User: How does a small protein grip a surface that mixes exposed hydrophobic side chains with charges of both signs? That is the problem posed by this THUMP domain-containing protein from Nitrososphaerota, possibly a single domain of it.

Target: MNSGRKEKDLSKKLISLDLDEGIRIEHQSQPKKLFINRNACGNFVAQLIDKEKNQNSEINNIQYFSSDVEVLEYVKSRFNKNFSISLY

Starting binder, a 79-residue minibinder: MSKYEKIYQEFIEELKKRGFKVYVLEDGEPFKFPEEKNEVYIMMHRKDGELVSITIDASDEVMDKVKKIRKRFVRKLRQ

The predicted pose of the binder on its target:
């Protein structure tokens, strides 16, 4: 189980995330993805897509965070196992 | 159209020229996971009508390629 190492890796990527960068976090076994973009004010815009909720309610899955710590807590609340990280 | 939006439109056209199936979404449109390796989903995030960020989803291999291509287009903003 590598969750602690994945959390450190995510924290480093969030701290270094620039205006034109984003992160995709994929759940390993559930149809769930989280996308994190850094806006011009330095805030994080997070969009959670969870296909177990396959209704057209995805607009309510957008959240704003002011710090990488808040984003990390949000990820931990949604992804309690291994997840993969892709930069874009 | 803003300079940022023009750059991202050029980026989208480059992806299409390279043979990717590009789907461009706006707020409120249904979200669908990529099913084929050549699919690229681009979600436009706007505030007060202005493009402020994009989200990109694709297969892992395509994500790496798209990131490199996007960086070339974004670099044009800094010239």
């Amino acid at each position: 189980m590598n969750s602690g190492r994945k959390e450190k890796d995510l924290s480093k990527k969030l701290i270094s995330l620039d205006l034109d960068e984003g992160i995709r976090i994929e759940h390993q076994s559930q149809p769930k993805k989280l996308f994190i973009n850094r806006n011009a004010c330095g805030n994080f815009v997070a969009q959670l897509i969870d296909k177990e909720k396959n209704q057209n309610s995805e607009i309510n899955n957008i959240q704003y965070f002011s710090s990488d710590v808040e984003v990390l807590e949000y990820v931990k609340s949604r992804f309690n196992k291994n997840f993969s990280i892709s930069l874009y | 159209m803003s300079k940022y939006e023009k750059i991202y439109q050029e980026f989208i056209e480059e992806l299409k020229k390279r043979g990717f199936k590009v789907y461009v979404l706006e707020d409120g449109e249904p979200f669908k996971f990529p099913e084929e390796k050549n699919e690229v989903y681009i979600m436009m995030h706007r505030k007060d009508g202005e493009l402020v960020s994009i989200t990109i989803d694709a297969s892992d291999e395509v994500m790496d390629k798209v990131k490199k291509i996007r960086k070339r287009f974004v670099r044009k903003l800094r010239q």

Reply: It has to cover the greasy patches while leaving nearby charges with partners or water. Every structure and binding verdict here is computed, not measured. The binder starts with a loop over target F35 and I49, its third strand near target R24, K33 and N37, and its second helix along target Y88 and D20. Each mutant is compared with the template, the best design so far.

User: What's the binding outcome of E35D/R70H?

Reply: A predicted reduction. In helix 2, binder R70 hydrogen-bonds to the backbone of target D20 and Y88 and rests against Y88. The shorter histidine only grazes D20. Binder position 35 has no lasting contact either way, so lost reach at 70 is the likelier cause.

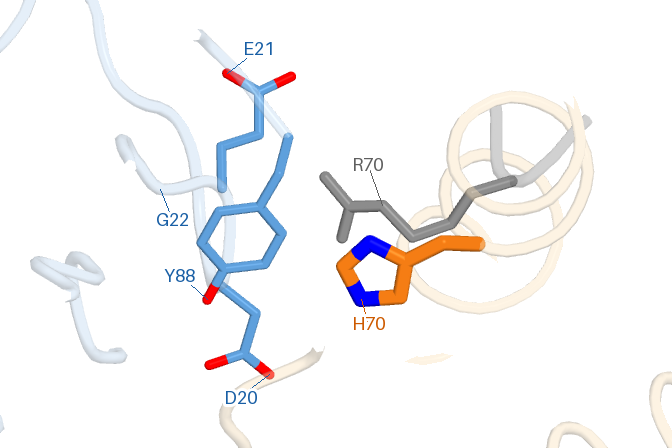
R70H beside target D20, E21, G22 and Y88, with the old side chain gray, the new one orange and target residues blue. Dashes in these pictures mark polar contacts in a single prediction; the text counts only contacts that most of the models share.

User: Is K32E/D57S a tighter or a looser binder than the template?

Reply: Far looser, by prediction, and it cannot be placed reliably on the target. Binder K32, in the loop, only brushes target K51, but D57 on strand 3 forms salt bridges with target R24 and K33 and lies against F35. Serine lacks that charge, which may be the main loss.

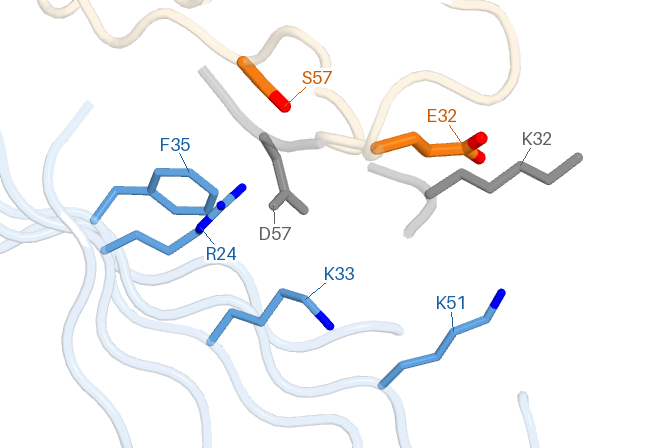
D57S and K32E with target R24, K33, F35 and K51.

User: Is I56L/R70A an upgrade?

Reply: No, a large predicted downgrade, with no dependable binding mode. Binder I56 on strand 3 and R70 both lean on target Y88. Leucine reshapes one contact and alanine removes the side chain that makes R70's hydrogen bonds, so either could contribute.

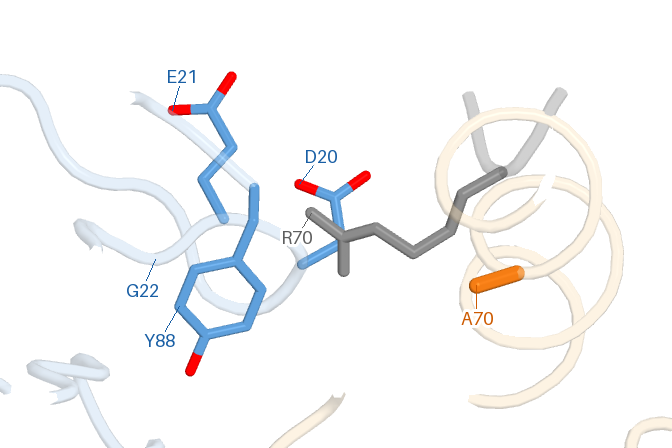
R70A with target D20, E21, G22 and Y88.

User: Evaluate I56V/K71E: better, worse or equivalent?

Reply: Worse, as modelled. Binder V56 still meets target Y88, with one carbon fewer. In helix 2, K71 lightly touches target E21, and glutamate gives that up. A looser fit or repulsion between the acids could explain it.

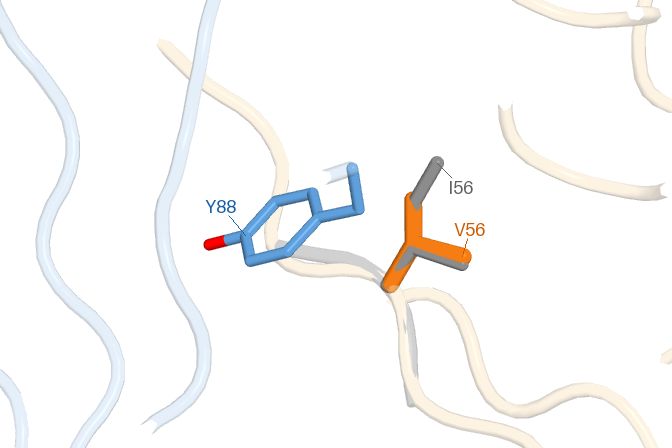
I56V with target Y88.

User: In deciding what to keep, should we expect D57E/M63R to bind worse than the template?

Reply: Yes, far worse, and its predicted placement is uncertain. Glutamate keeps binder D57's charge but reaches farther. Binder M63 in helix 2 nestles against target R24 and Y88, where arginine would put like charges together. Their effects cannot be separated.

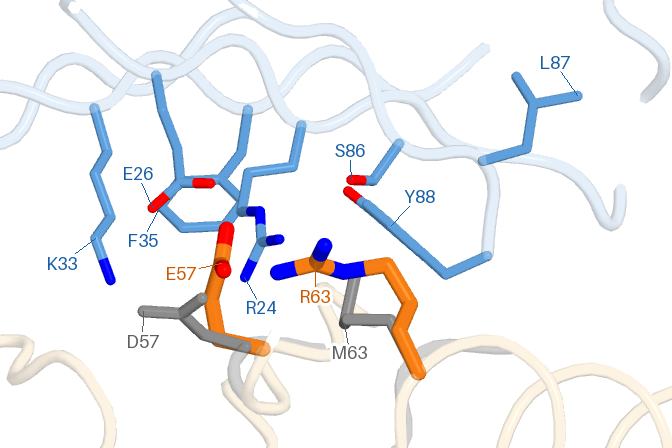
D57E and M63R, laid onto the earlier design's pose, with target R24, E26, K33, F35, S86, L87 and Y88.

User: What does E29D/V52T do to binding?

Reply: It brings a predicted improvement. Neither binder position, 29 in the loop or 52 on strand 3, had a persistent contact. Now D29 skims target N60, T52 skims target N39, and binder R70 settles against target D20. Such small differences don't clearly explain the gain. Both changes enter the template.

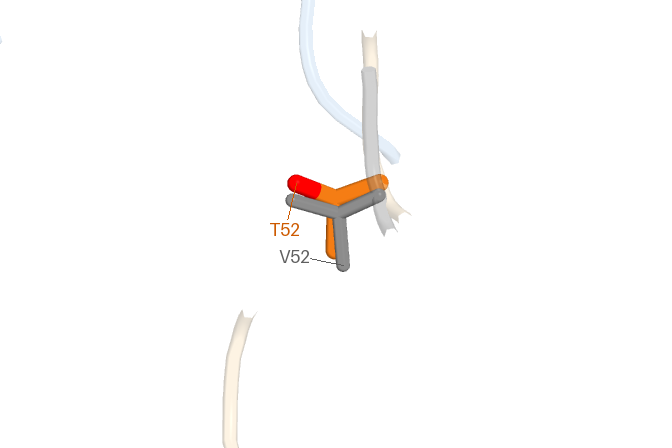
V52T, with no target residue close enough to draw.

User: Tighter or looser with I54Y/A58P?

Reply: Much looser, the prediction says. Binder I54 on strand 3 just reaches target N37 and Y88, whereas tyrosine hydrogen-bonds to target D20. Proline in the following loop keeps A58's backbone bond to target R24. However, binder F31, T55 and M63 lose target F35, N37 and Y88 respectively, suggesting that the larger ring or stiffer loop disturbs the fit.

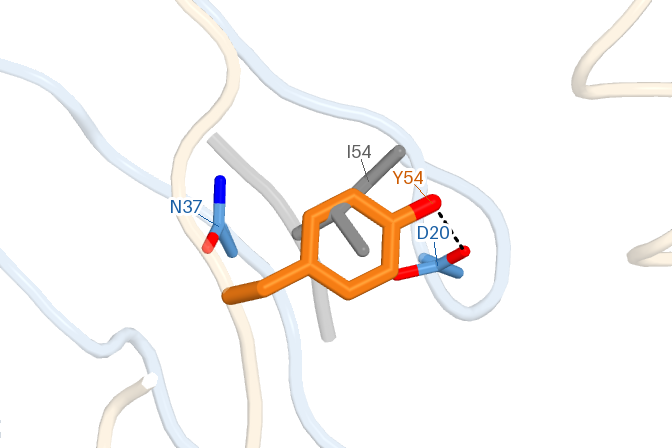
I54Y with target D20 and N37.

User: Would F31E/V74T count as an upgrade?

Reply: No, a computed downgrade. Binder F31 covers target F35 and I49, while glutamate keeps only the backbone bond to target K51. In helix 2, T74 retains valine's contact with target D20 and adds a hydrogen bond. That probably cannot repay the lost hydrophobic cover.

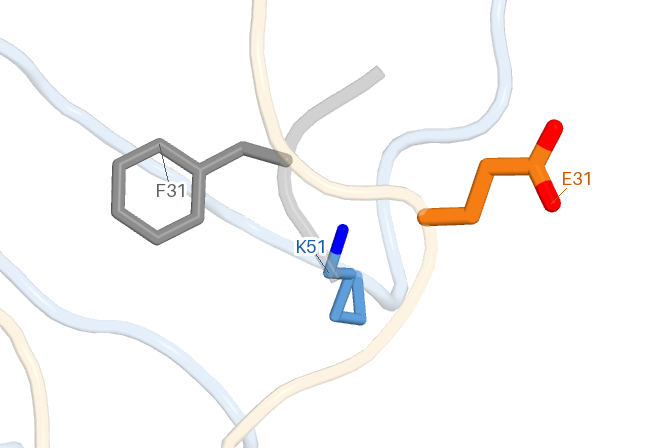
F31E with target K51, the old binder laid onto the new pose.

User: How does A58T/V74G rate: better, worse or equivalent?

Reply: Equivalent in predicted binding, so the template stands. Binder T58 preserves the backbone bond to target R24. G74 nearly loses target D20, but binder K71 gains a salt bridge with target E21, which may compensate.

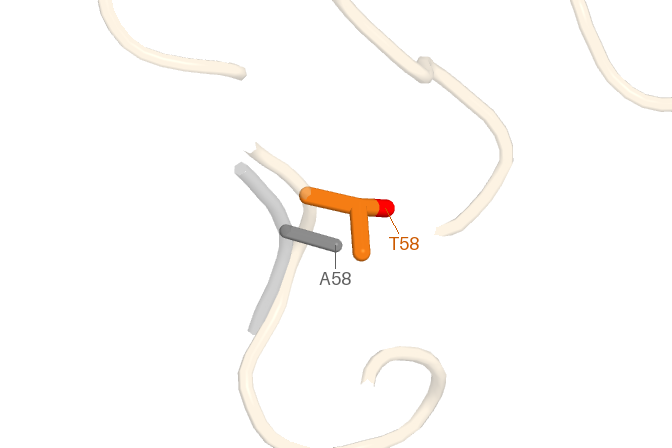
A58T, with no target residue near enough to be shown.

User: Should Y8S/L77M bind worse than the template?

Reply: Yes, it is expected to be far worse. Binder Y8 in helix 1 and L77 in helix 2 both graze target D20, and neither replacement does. Binder R70 trades its backbone bond and close fit at D20 for a salt bridge. The changes may upset how the helices sit together, though the contacts don't establish that.

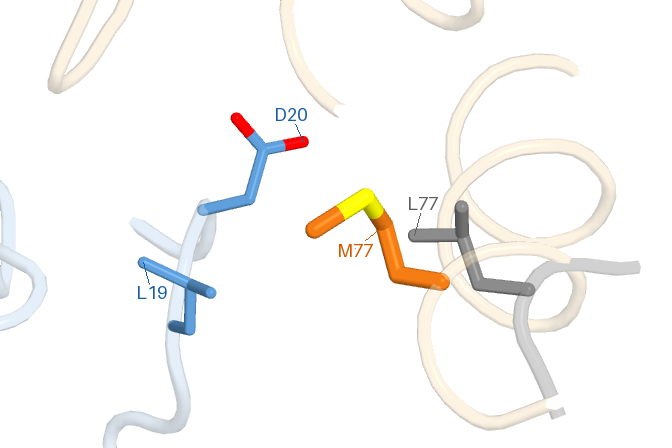
L77M with target L19 and D20.

User: What's the outcome for T55K/R70K?

Reply: A large predicted improvement. On strand 3, binder T55 touches target F35 and hydrogen-bonds to N37. Lysine drops that bond but lies across target F35, Q47 and Y88, its long carbon chain plausibly suiting the aromatic surface. Binder K70 keeps only arginine's bond to the target D20 backbone. Neither change is isolated, and both join the template.

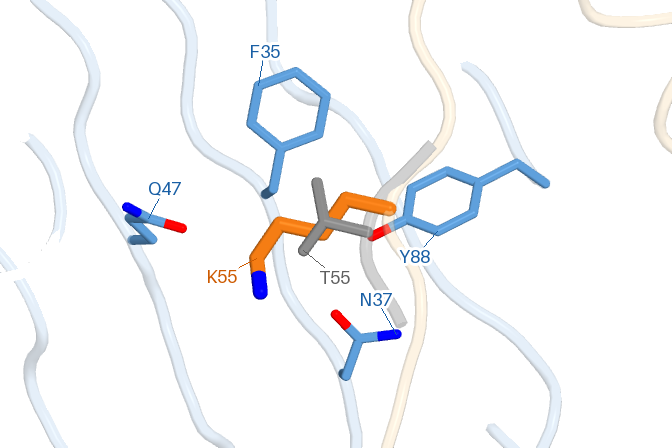
T55K with target F35, N37, Q47 and Y88.

User: Does F31I/D57S bind more tightly or more loosely?

Reply: Far more loosely, as computed, with no trustworthy docked arrangement. The binder gives up both its ring over target F35 and I49 and its acid between target R24 and K33. D57S also accompanied this result earlier, which casts suspicion on it without clearing F31I.

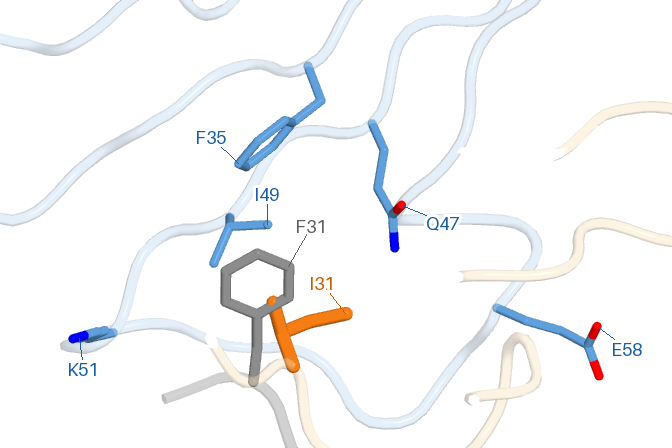
F31I with target F35, Q47, I49, K51 and E58.

User: Is F31M/M63R a step up?

Reply: No, a steep predicted step down. Binder M31 holds target I49 but misses F35. R63 pairs with target E26, yet leaves S86 and Y88 and sits near the positive R24 and K33. Binder A58 and D60 both lose their bonds to target R24, consistent with an unwelcome cation there.

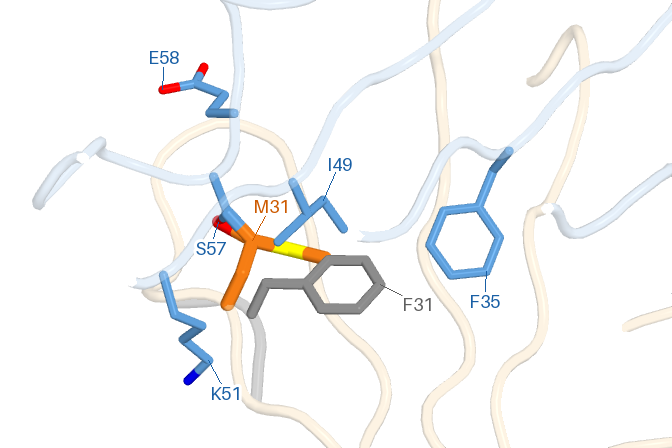
F31M with target F35, I49, K51, S57 and E58.

User: Evaluate F33W/R78K against the template.

Reply: Equivalent, as modelled, and not carried forward. In the binder's loop, tryptophan meets the same target residues as F33: P31, K33, I49 and K51. Near the end of helix 2, K78 keeps the salt bridge to target D18 but not D20. Both positions appear to tolerate similar chemistry.

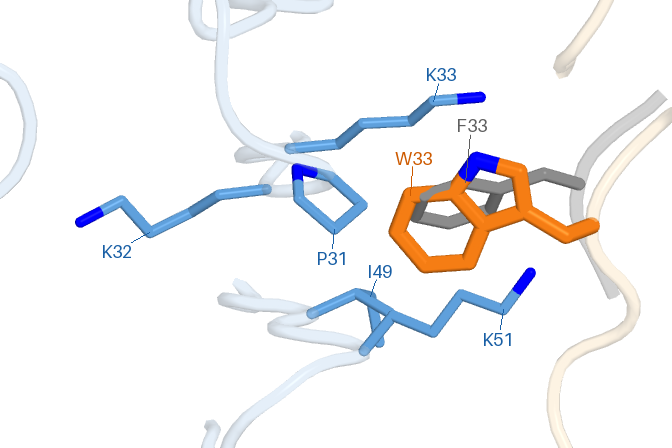
F33W with target P31, K32, K33, I49 and K51.

User: Should we expect weaker binding from D57F/A58D?

Reply: Yes, much weaker in the prediction. Binder F57 touches target F35 but cannot form aspartate's salt bridges, and D58 loses the backbone bond to target R24. The binder shifts, pulling I56 off target Y88. An acid one position along does not seem to replace D57.

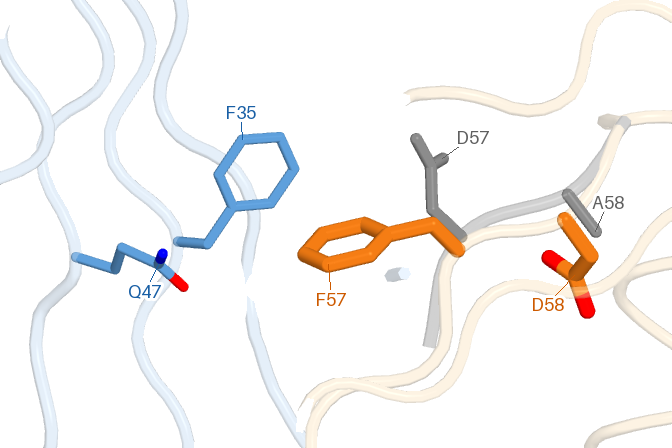
D57F and A58D with target F35 and Q47, the old binder laid onto the new pose.

User: What happens to binding with P30I/A58D?

Reply: A large reduction is predicted. In the loop, binder I30 makes faint new contact with target N56 and S57. D58 now forms a salt bridge with target R24, but binder D60 loses its own, and M63 leaves target R24 and Y88. The new acid may compete with established partners, though losing proline could also matter.

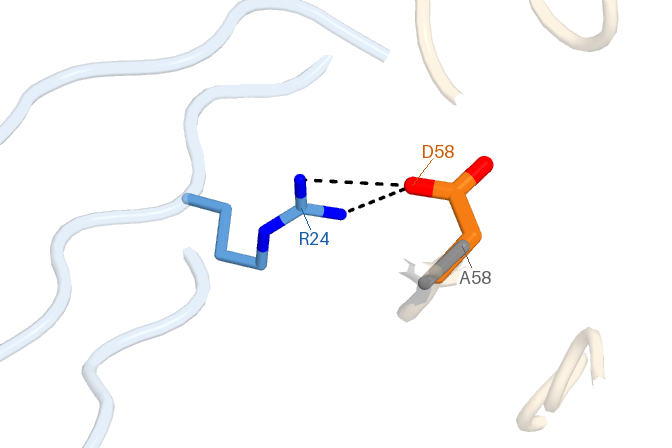
A58D with target R24.

User: Is A58G/K70L tighter or looser?

Reply: Considerably looser, by prediction. Binder G58 keeps the backbone bond to target R24, but leucine cannot donate K70's hydrogen bond to the target D20 backbone. Binder K55 also slips off target Y88. The missing donor is a plausible cause, as is glycine's flexibility.

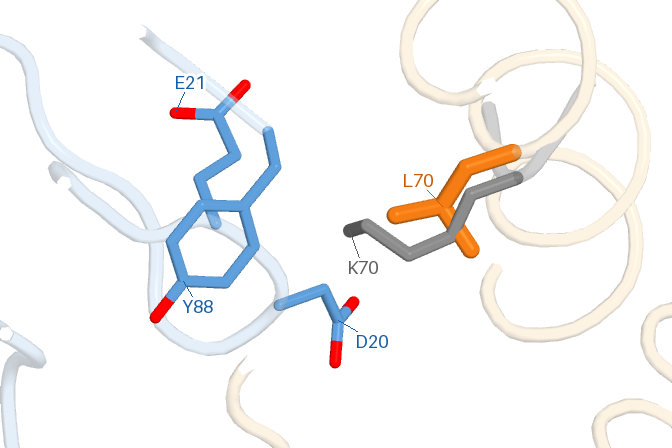
K70L with target D20, E21 and Y88.

User: Is D57Y/K70Y an upgrade?

Reply: No, a major computed downgrade. Binder Y57 meets target F35 and Y88 and hydrogen-bonds to Q47, while Y70 bonds to target D20 in place of lysine's backbone link. But the salt bridges at 57 vanish, the binder moves, and its F33 leaves target P31 and K33. Aromatic contact apparently doesn't make up for charge pairing here.

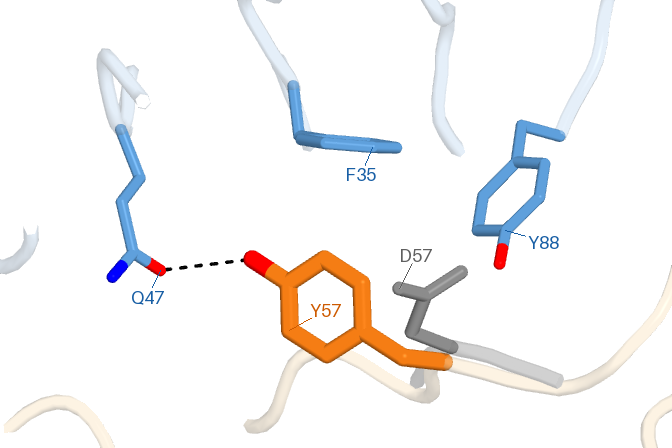
D57Y with target F35, Q47 and Y88, the old binder laid onto the new pose.

User: Which design comes out best?

Reply: The one carrying E29D/V52T/T55K/R70K. It is predicted to bind far better than the start, with a confidently modelled interface.

Final binder: MSKYEKIYQEFIEELKKRGFKVYVLEDGDPFKFPEEKNEVYIMMHRKDGELTSIKIDASDEVMDKVKKIKKRFVRKLRQ

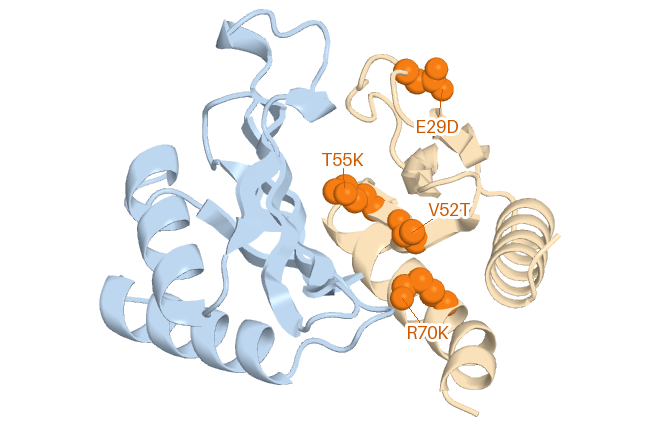
The final complex, with the target pale blue, the binder pale orange and side chains that differ from the start as orange spheres.

User: So what does this target want from a binder?

Reply: The predictions favor aspartate at binder position 57, pairing with target R24 and K33, supported by D60 and the backbone at 58. They favor aromatic cover from the loop: phenylalanine at 31 over target F35 and I49, and phenylalanine or tryptophan at 33. Around target Y88 they favor the binder's I56, M63 and the long chains of K55 and K67. Toward the target's acidic loop, they favor a long, positive hydrogen-bond donor at 70 for the D20 backbone and a cation at 78 for D18.

They disfavor replacing binder D57, losing the ring at 31, putting arginine at 63 or an acid at 58, and placing a neutral side chain at 70. Because the changes come in pairs, each of these preferences is an inference. Across them, a new hydrogen bond or salt bridge seldom appears to pay when established contacts are lost along the way.